# Mutating a minibinder against a DUF6966 protein

The target was a DUF6966 domain-containing protein from Actinomycetes, or possibly one domain of it. The binder was a 70-residue minibinder.

Target sequence: MKPEDVRDDVARLAELLGEAVTLLERYGETRWASLLSASKRELLAGDAHGLLRLQNAFGGMGSLNDLLIMEANGHPVQRDDERNVNERLTALRSEISQLARKPSFDA

Starting binder sequence: PPPPKTREGRLRMRLREAQRLLRETLAVIAAHGGPGATATDRWFERFFKSLIRILRRLIREERRRVARAA

Here is the predicted structure of the unmutated complex.
């Protein structure tokens, strides 16, 4: 693996994090949005703590993996949009998790 | 070869890879003549240095966790 491969993975990760932040802010998840935004800033600045922050975000009960955007949960989403929003959220966090767990980043 | 079976072993494998990538980055910086190193080269240097620091800390923590469980 070359350094530029790591940089390309970080760039893709930052892009996905930006999309996730936009979605989370749109639907009222301000704390998760702040956390991912901080991770994005750290990664773009060349600070690998952004990776650790992401790994912690996907660990444990009540983590980002458990999040559902639903009117019933108090989110500002119309019921008709819930499936589409959650499908997009699932796709985003799946790809983010995959990149954050590549051999060069994860144990 | 199969990946290490212990968490400490996997962390040490990641540490060796990060150290190799840092060495490659420093070689690129040296080839650019030092003052000619790009912002991108310096980004790689910062990133791999921070990753190495994190991995060393995680290894120390894992060793302590295993020692307490024994």

The site comprised the target's N-terminal region (M1 to V10), a stretch of helix and loop from L43 to L52, and the C-terminal end (P103 to A107). All structures and binding effects described here were predicted by computation, and none was measured in a laboratory. Each mutant was made from, and compared with, the best binder so far, called the parent.

## 1. T25L

Binder T25, in helix 1, only grazed target P3. Replacing it with leucine was predicted to weaken binding greatly. L25 held no steady contact, and nearby contacts shifted, with binder L11 and R14 losing some of their hold on the target's C-terminus. The larger side chain may have disturbed how the helix sat.

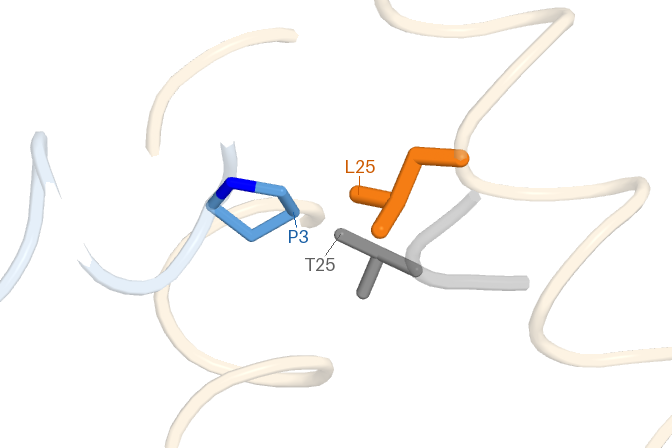
T25L near target P3, with the old side chain in gray, the new one in orange and target residues in blue. Throughout, dashed lines are the polar contacts of just the one model drawn; the text counts only contacts that most of the models share.

## 2. I54D

In helix 2, binder I54 packed against target A48 and H49. With aspartate there, the mutant was far less likely to bind, by the model. No reliable binding pose emerged, possibly because a short, charged side chain was costly to bury and could not replace the nonpolar packing.

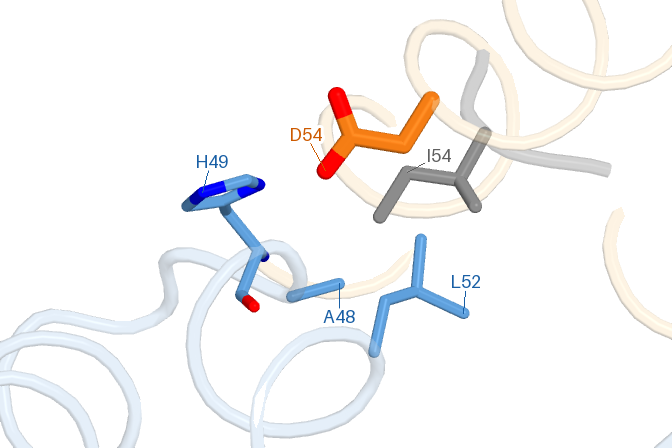
I54D with target A48, H49 and L52.

## 3. T40D

Binder T40, also in helix 2, rested against target R7. The modelled interface improved when it became aspartate. D40 formed a salt bridge with R7, and this charge pairing probably outweighed the loss of contact between binder R14 and target F105. The T40D mutant became the parent.

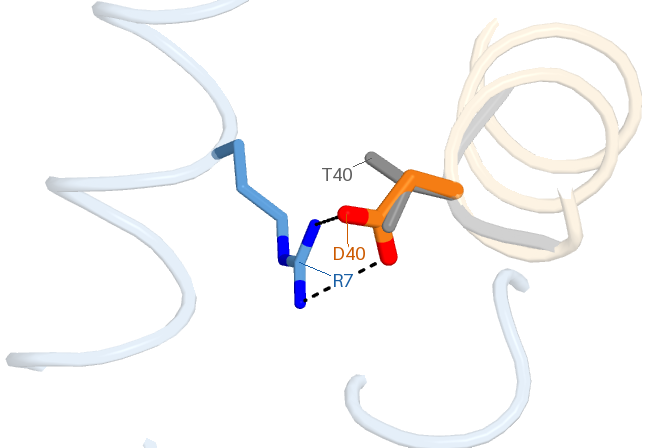
T40D beside target R7.

## 4. F48W

Binder F48, in helix 2, packed on target P3 and V6. The tryptophan mutant underperformed in silico. W48 left both residues and only brushed target S104, while binder R14 and R20 lost hydrogen bonds to the target backbone. The larger ring apparently did not fit the space phenylalanine had filled.

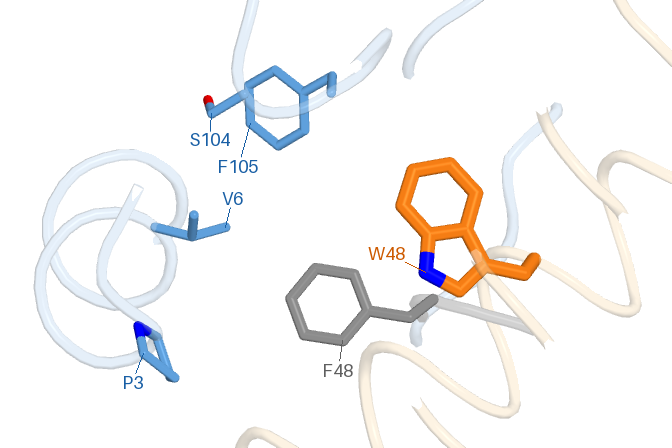
F48W with target P3, V6, S104 and F105.

## 5. H32K

Binder H32, in helix 1, had no steady contact with the target. Changing it to lysine left predicted binding about the same. K32 also stayed clear of the target, so its charge presumably had little to act on. The parent was retained.

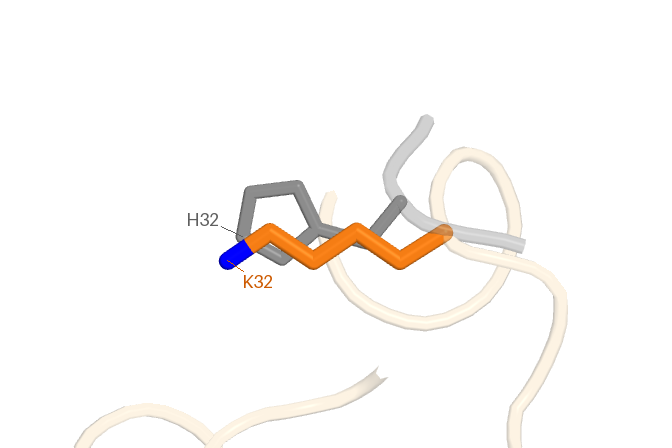
H32K, with no target residue close enough to be drawn.

## 6. R57N

Binder R57, in helix 2, lay at the edge of the site and lightly touched target H49 and L52. An asparagine mutant performed much like the parent in silico and was not kept. N57 made no lasting contact, suggesting that the arginine had contributed little.

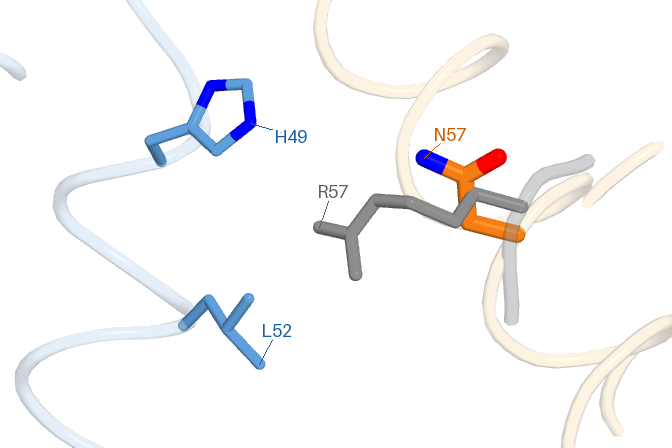
R57N near target H49 and L52.

## 7. R57G

The same binder arginine, with its marginal contact to target H49 and L52, was next replaced by glycine. The modelled interface was about as good as before, and the parent stayed. G57 had no steady contact either, so this position seemed not to need a side chain for binding.

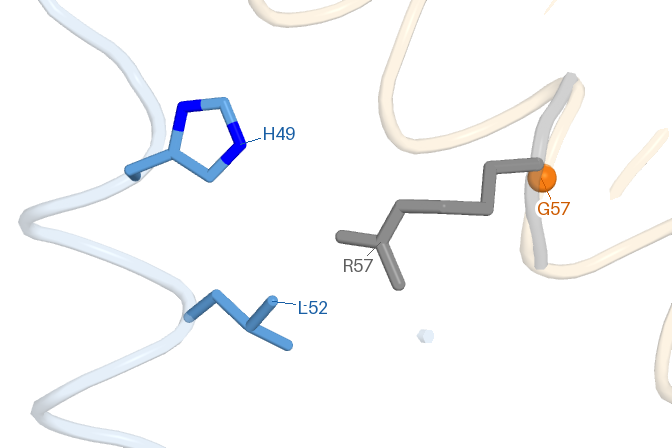
R57G near target H49 and L52.

## 8. R14M

Binder R14, in helix 1, packed on target P103 and D106, hydrogen-bonded to their backbones and formed a salt bridge with D106. Methionine at this position was predicted to strengthen binding. M14 packed on target P103 and F105, and binder L51 replaced binder F47 as a partner of F105. A flexible nonpolar side chain may have suited these rings better than arginine, whose exposed polar contacts had to compete with water. R14M was carried forward alongside T40D.

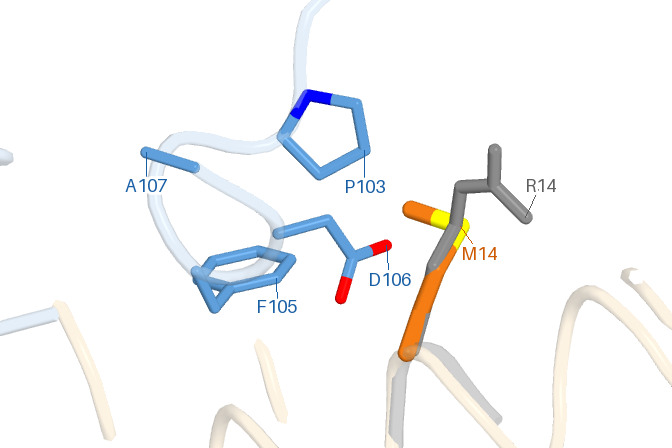
R14M with target P103, F105, D106 and A107.

## 9. M13E

The neighboring binder residue, M13, made no steady target contact. With glutamate in its place, the binder was about as likely to bind, by the model. E13 found no partner either, which probably explained the neutral result. The mutation was not kept.

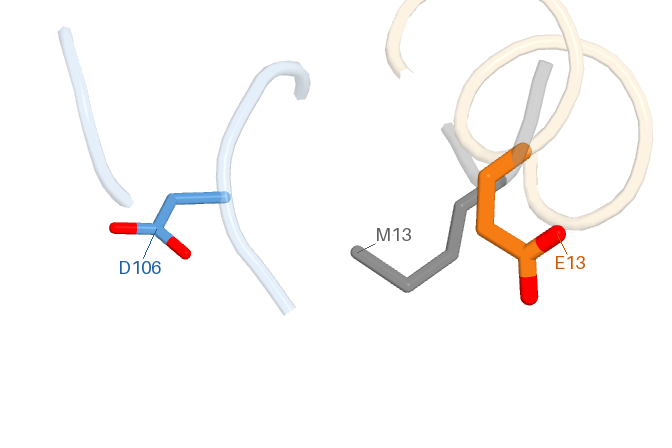
M13E near target D106.

## 10. L51S

Binder L51, in helix 2, packed against target A48 and F105. On mutation to serine, the modelled interface deteriorated. S51 still touched F105 but no longer reached A48. The small polar side chain probably left this hydrophobic patch underfilled.

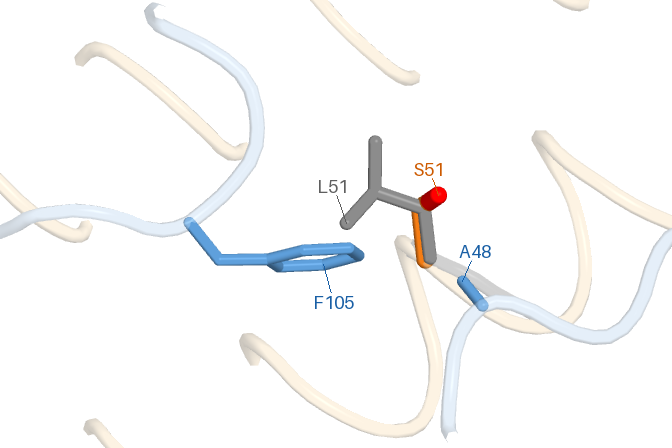
L51S with target A48 and F105.

## 11. I54L

Binder I54, which lay against target A48 and H49, was changed to its isomer leucine. This was predicted to weaken binding. L54 packed on target H49 and L52 but lost A48, and binder L51 lost target F105. Taken with I54D, the result suggested that the position needed both nonpolar character and isoleucine's particular branching.

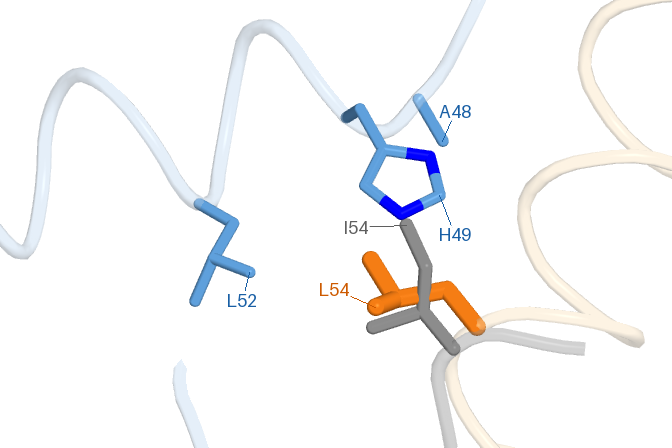
I54L with target A48, H49 and L52.

## 12. S50I

Binder S50, in helix 2, hydrogen-bonded to the backbone of target A48. The isoleucine mutant was less likely to bind, by the model. I50 packed on target D47, A48 and H49, but it had no hydroxyl to make the hydrogen bond. The added packing apparently did not compensate for leaving a backbone group without its partner.

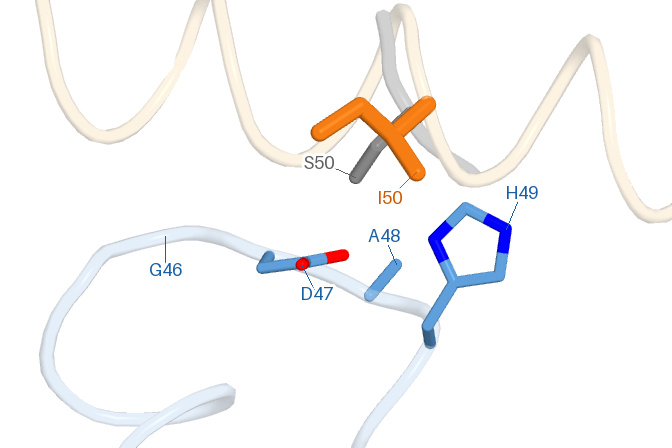
S50I with target G46, D47, A48 and H49.

## 13. F47N

Binder F47, in helix 2, packed among target V6, V10, G46, D47, A48 and L51, and its backbone hydrogen-bonded to that of G46. The asparagine mutant underperformed severely in silico. It could not be placed on the target with confidence, probably because a small amide could not fill this largely hydrophobic pocket.

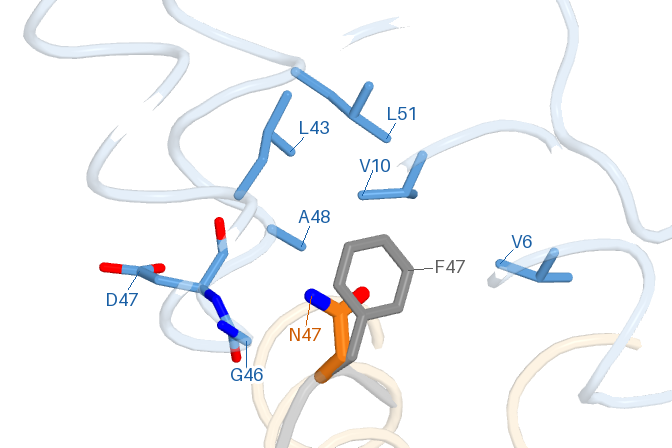
F47N laid onto the parent's pose, with target V6, V10, L43, G46, D47, A48 and L51.

## 14. E17K

Binder E17, in helix 1, lacked a steady target contact. Reversing its charge with lysine made the modelled interface deteriorate. K17 gained a hydrogen bond to the backbone of target P103, and binder F47 gained contact with target F105, so the contacts did not explain the decline.

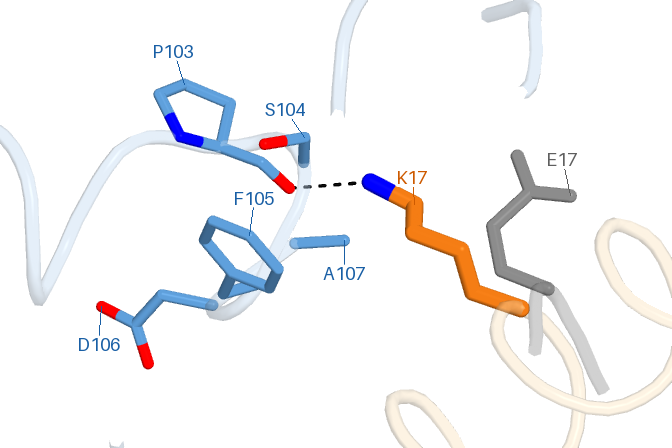
E17K with target P103, S104, F105, D106 and A107.

## 15. F47T

Binder F47, seated between target V6, V10, L51 and the G46 to A48 segment, was this time changed to threonine. The mutation was predicted to weaken binding sharply. As with asparagine, no dependable pose was found. Both results suggested that the pocket required a large hydrophobic side chain.

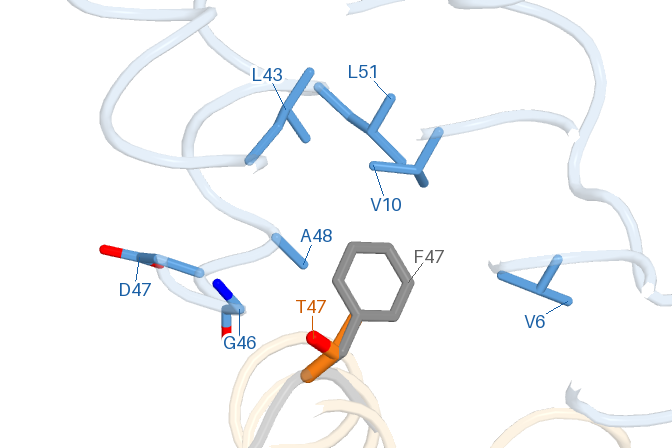
F47T laid onto the parent's pose, with target V6, V10, L43, G46, D47, A48 and L51.

## 16. D40A

Binder D40 formed a salt bridge with target R7. Trimming it to alanine gave a mutant that underperformed in silico. A40 only grazed R7, and binder W43 also stopped packing on it. Together with T40D, this implied that the carboxylate both attracted the arginine and helped hold it in place.

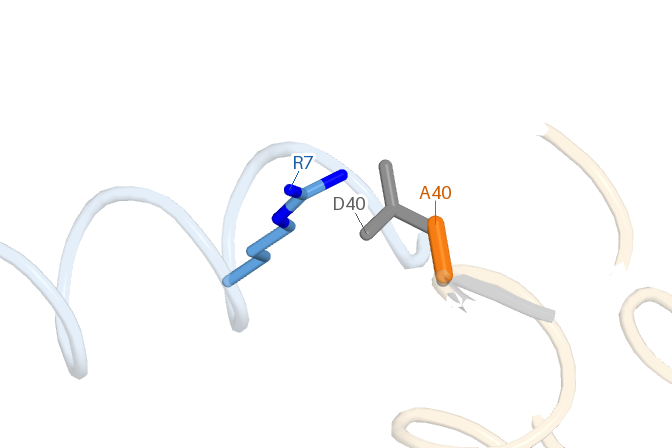
D40A beside target R7.

## 17. F44E

Binder F44, a helical turn from D40, packed on target P3, E4 and R7. The glutamate mutant was more likely to bind, by the model. E44 kept the packing on P3 and R7 and added a salt bridge to R7. Its methylene groups probably supplied enough nonpolar contact, while its charge suited the arginine better than a phenyl ring had. The F44E mutant became the parent.

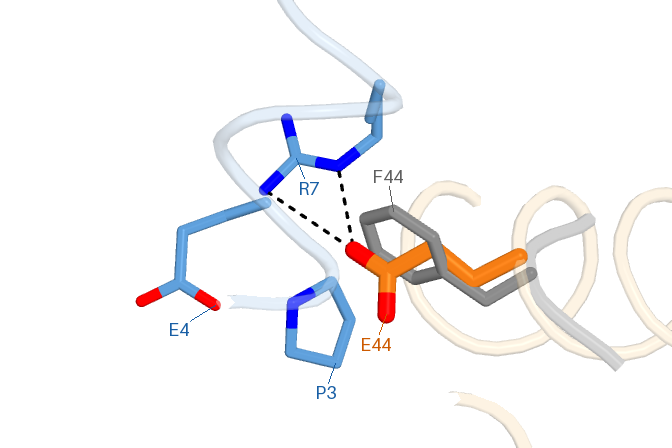
F44E with target P3, E4 and R7.

## 18. L21Y

Binder L21, in helix 1, packed on target K2 and P3. Tyrosine left predicted binding essentially unchanged. Y21 additionally reached target M1 and V6, but binder E44 now lay close to the like-charged target E4, which may have offset the extra packing. The parent was retained.

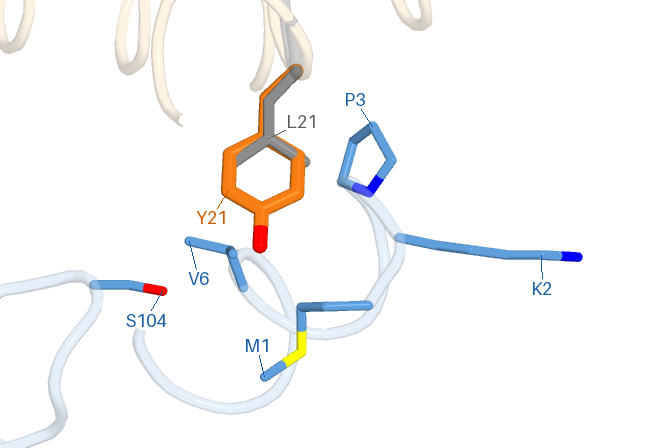
L21Y with target M1, K2, P3, V6 and S104.

## The final design

The best design carried T40D, R14M and F44E. It far outperformed the starting binder in silico, and its interface was predicted with confidence.

Final binder sequence: PPPPKTREGRLRMMLREAQRLLRETLAVIAAHGGPGATADDRWEERFFKSLIRILRRLIREERRRVARAA

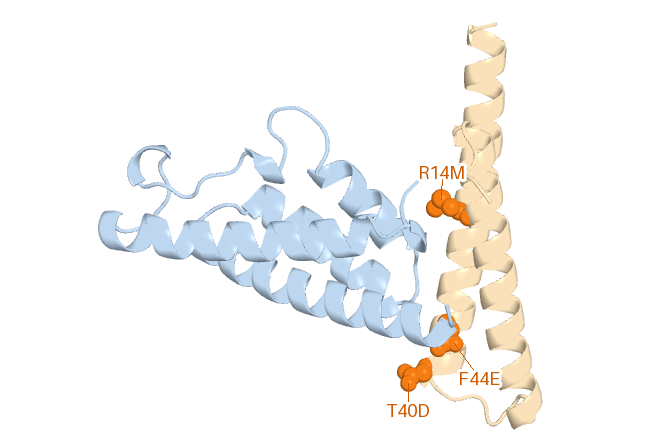
The final complex, with the target in pale blue, the binder in pale orange and the side chains that differ from the start as orange spheres.

## What the predictions favored at this site

The predictions favored a closely fitted hydrophobic center on binder helix 2. It consisted of F47 in the pocket lined by target V6, V10 and L51, F48 on target P3 and V6, and binder L51 and I54 on target A48. Binder S50 supplied a hydroxyl for the A48 backbone. Binder W43 and R46 also hydrogen-bonded to the target backbone, although neither was tested by mutation.

Beside this center, the model preferred acidic side chains at binder positions 40 and 44, both paired with target R7. At position 14 it preferred methionine to arginine against the target's C-terminal end. Binder positions 13, 32 and 57 tolerated the substitutions tried, and position 21 accepted leucine or tyrosine.

The changes to avoid, by these predictions, were small polar or charged residues at binder positions 47, 51 and 54, and loss of the hydroxyl at 50 or the acid at 40. Extra bulk at 25 or 48, leucine at 54 and lysine at 17 were also disfavored. Side chains that matched the local shape and charge of the target fared better than those that merely added contacts.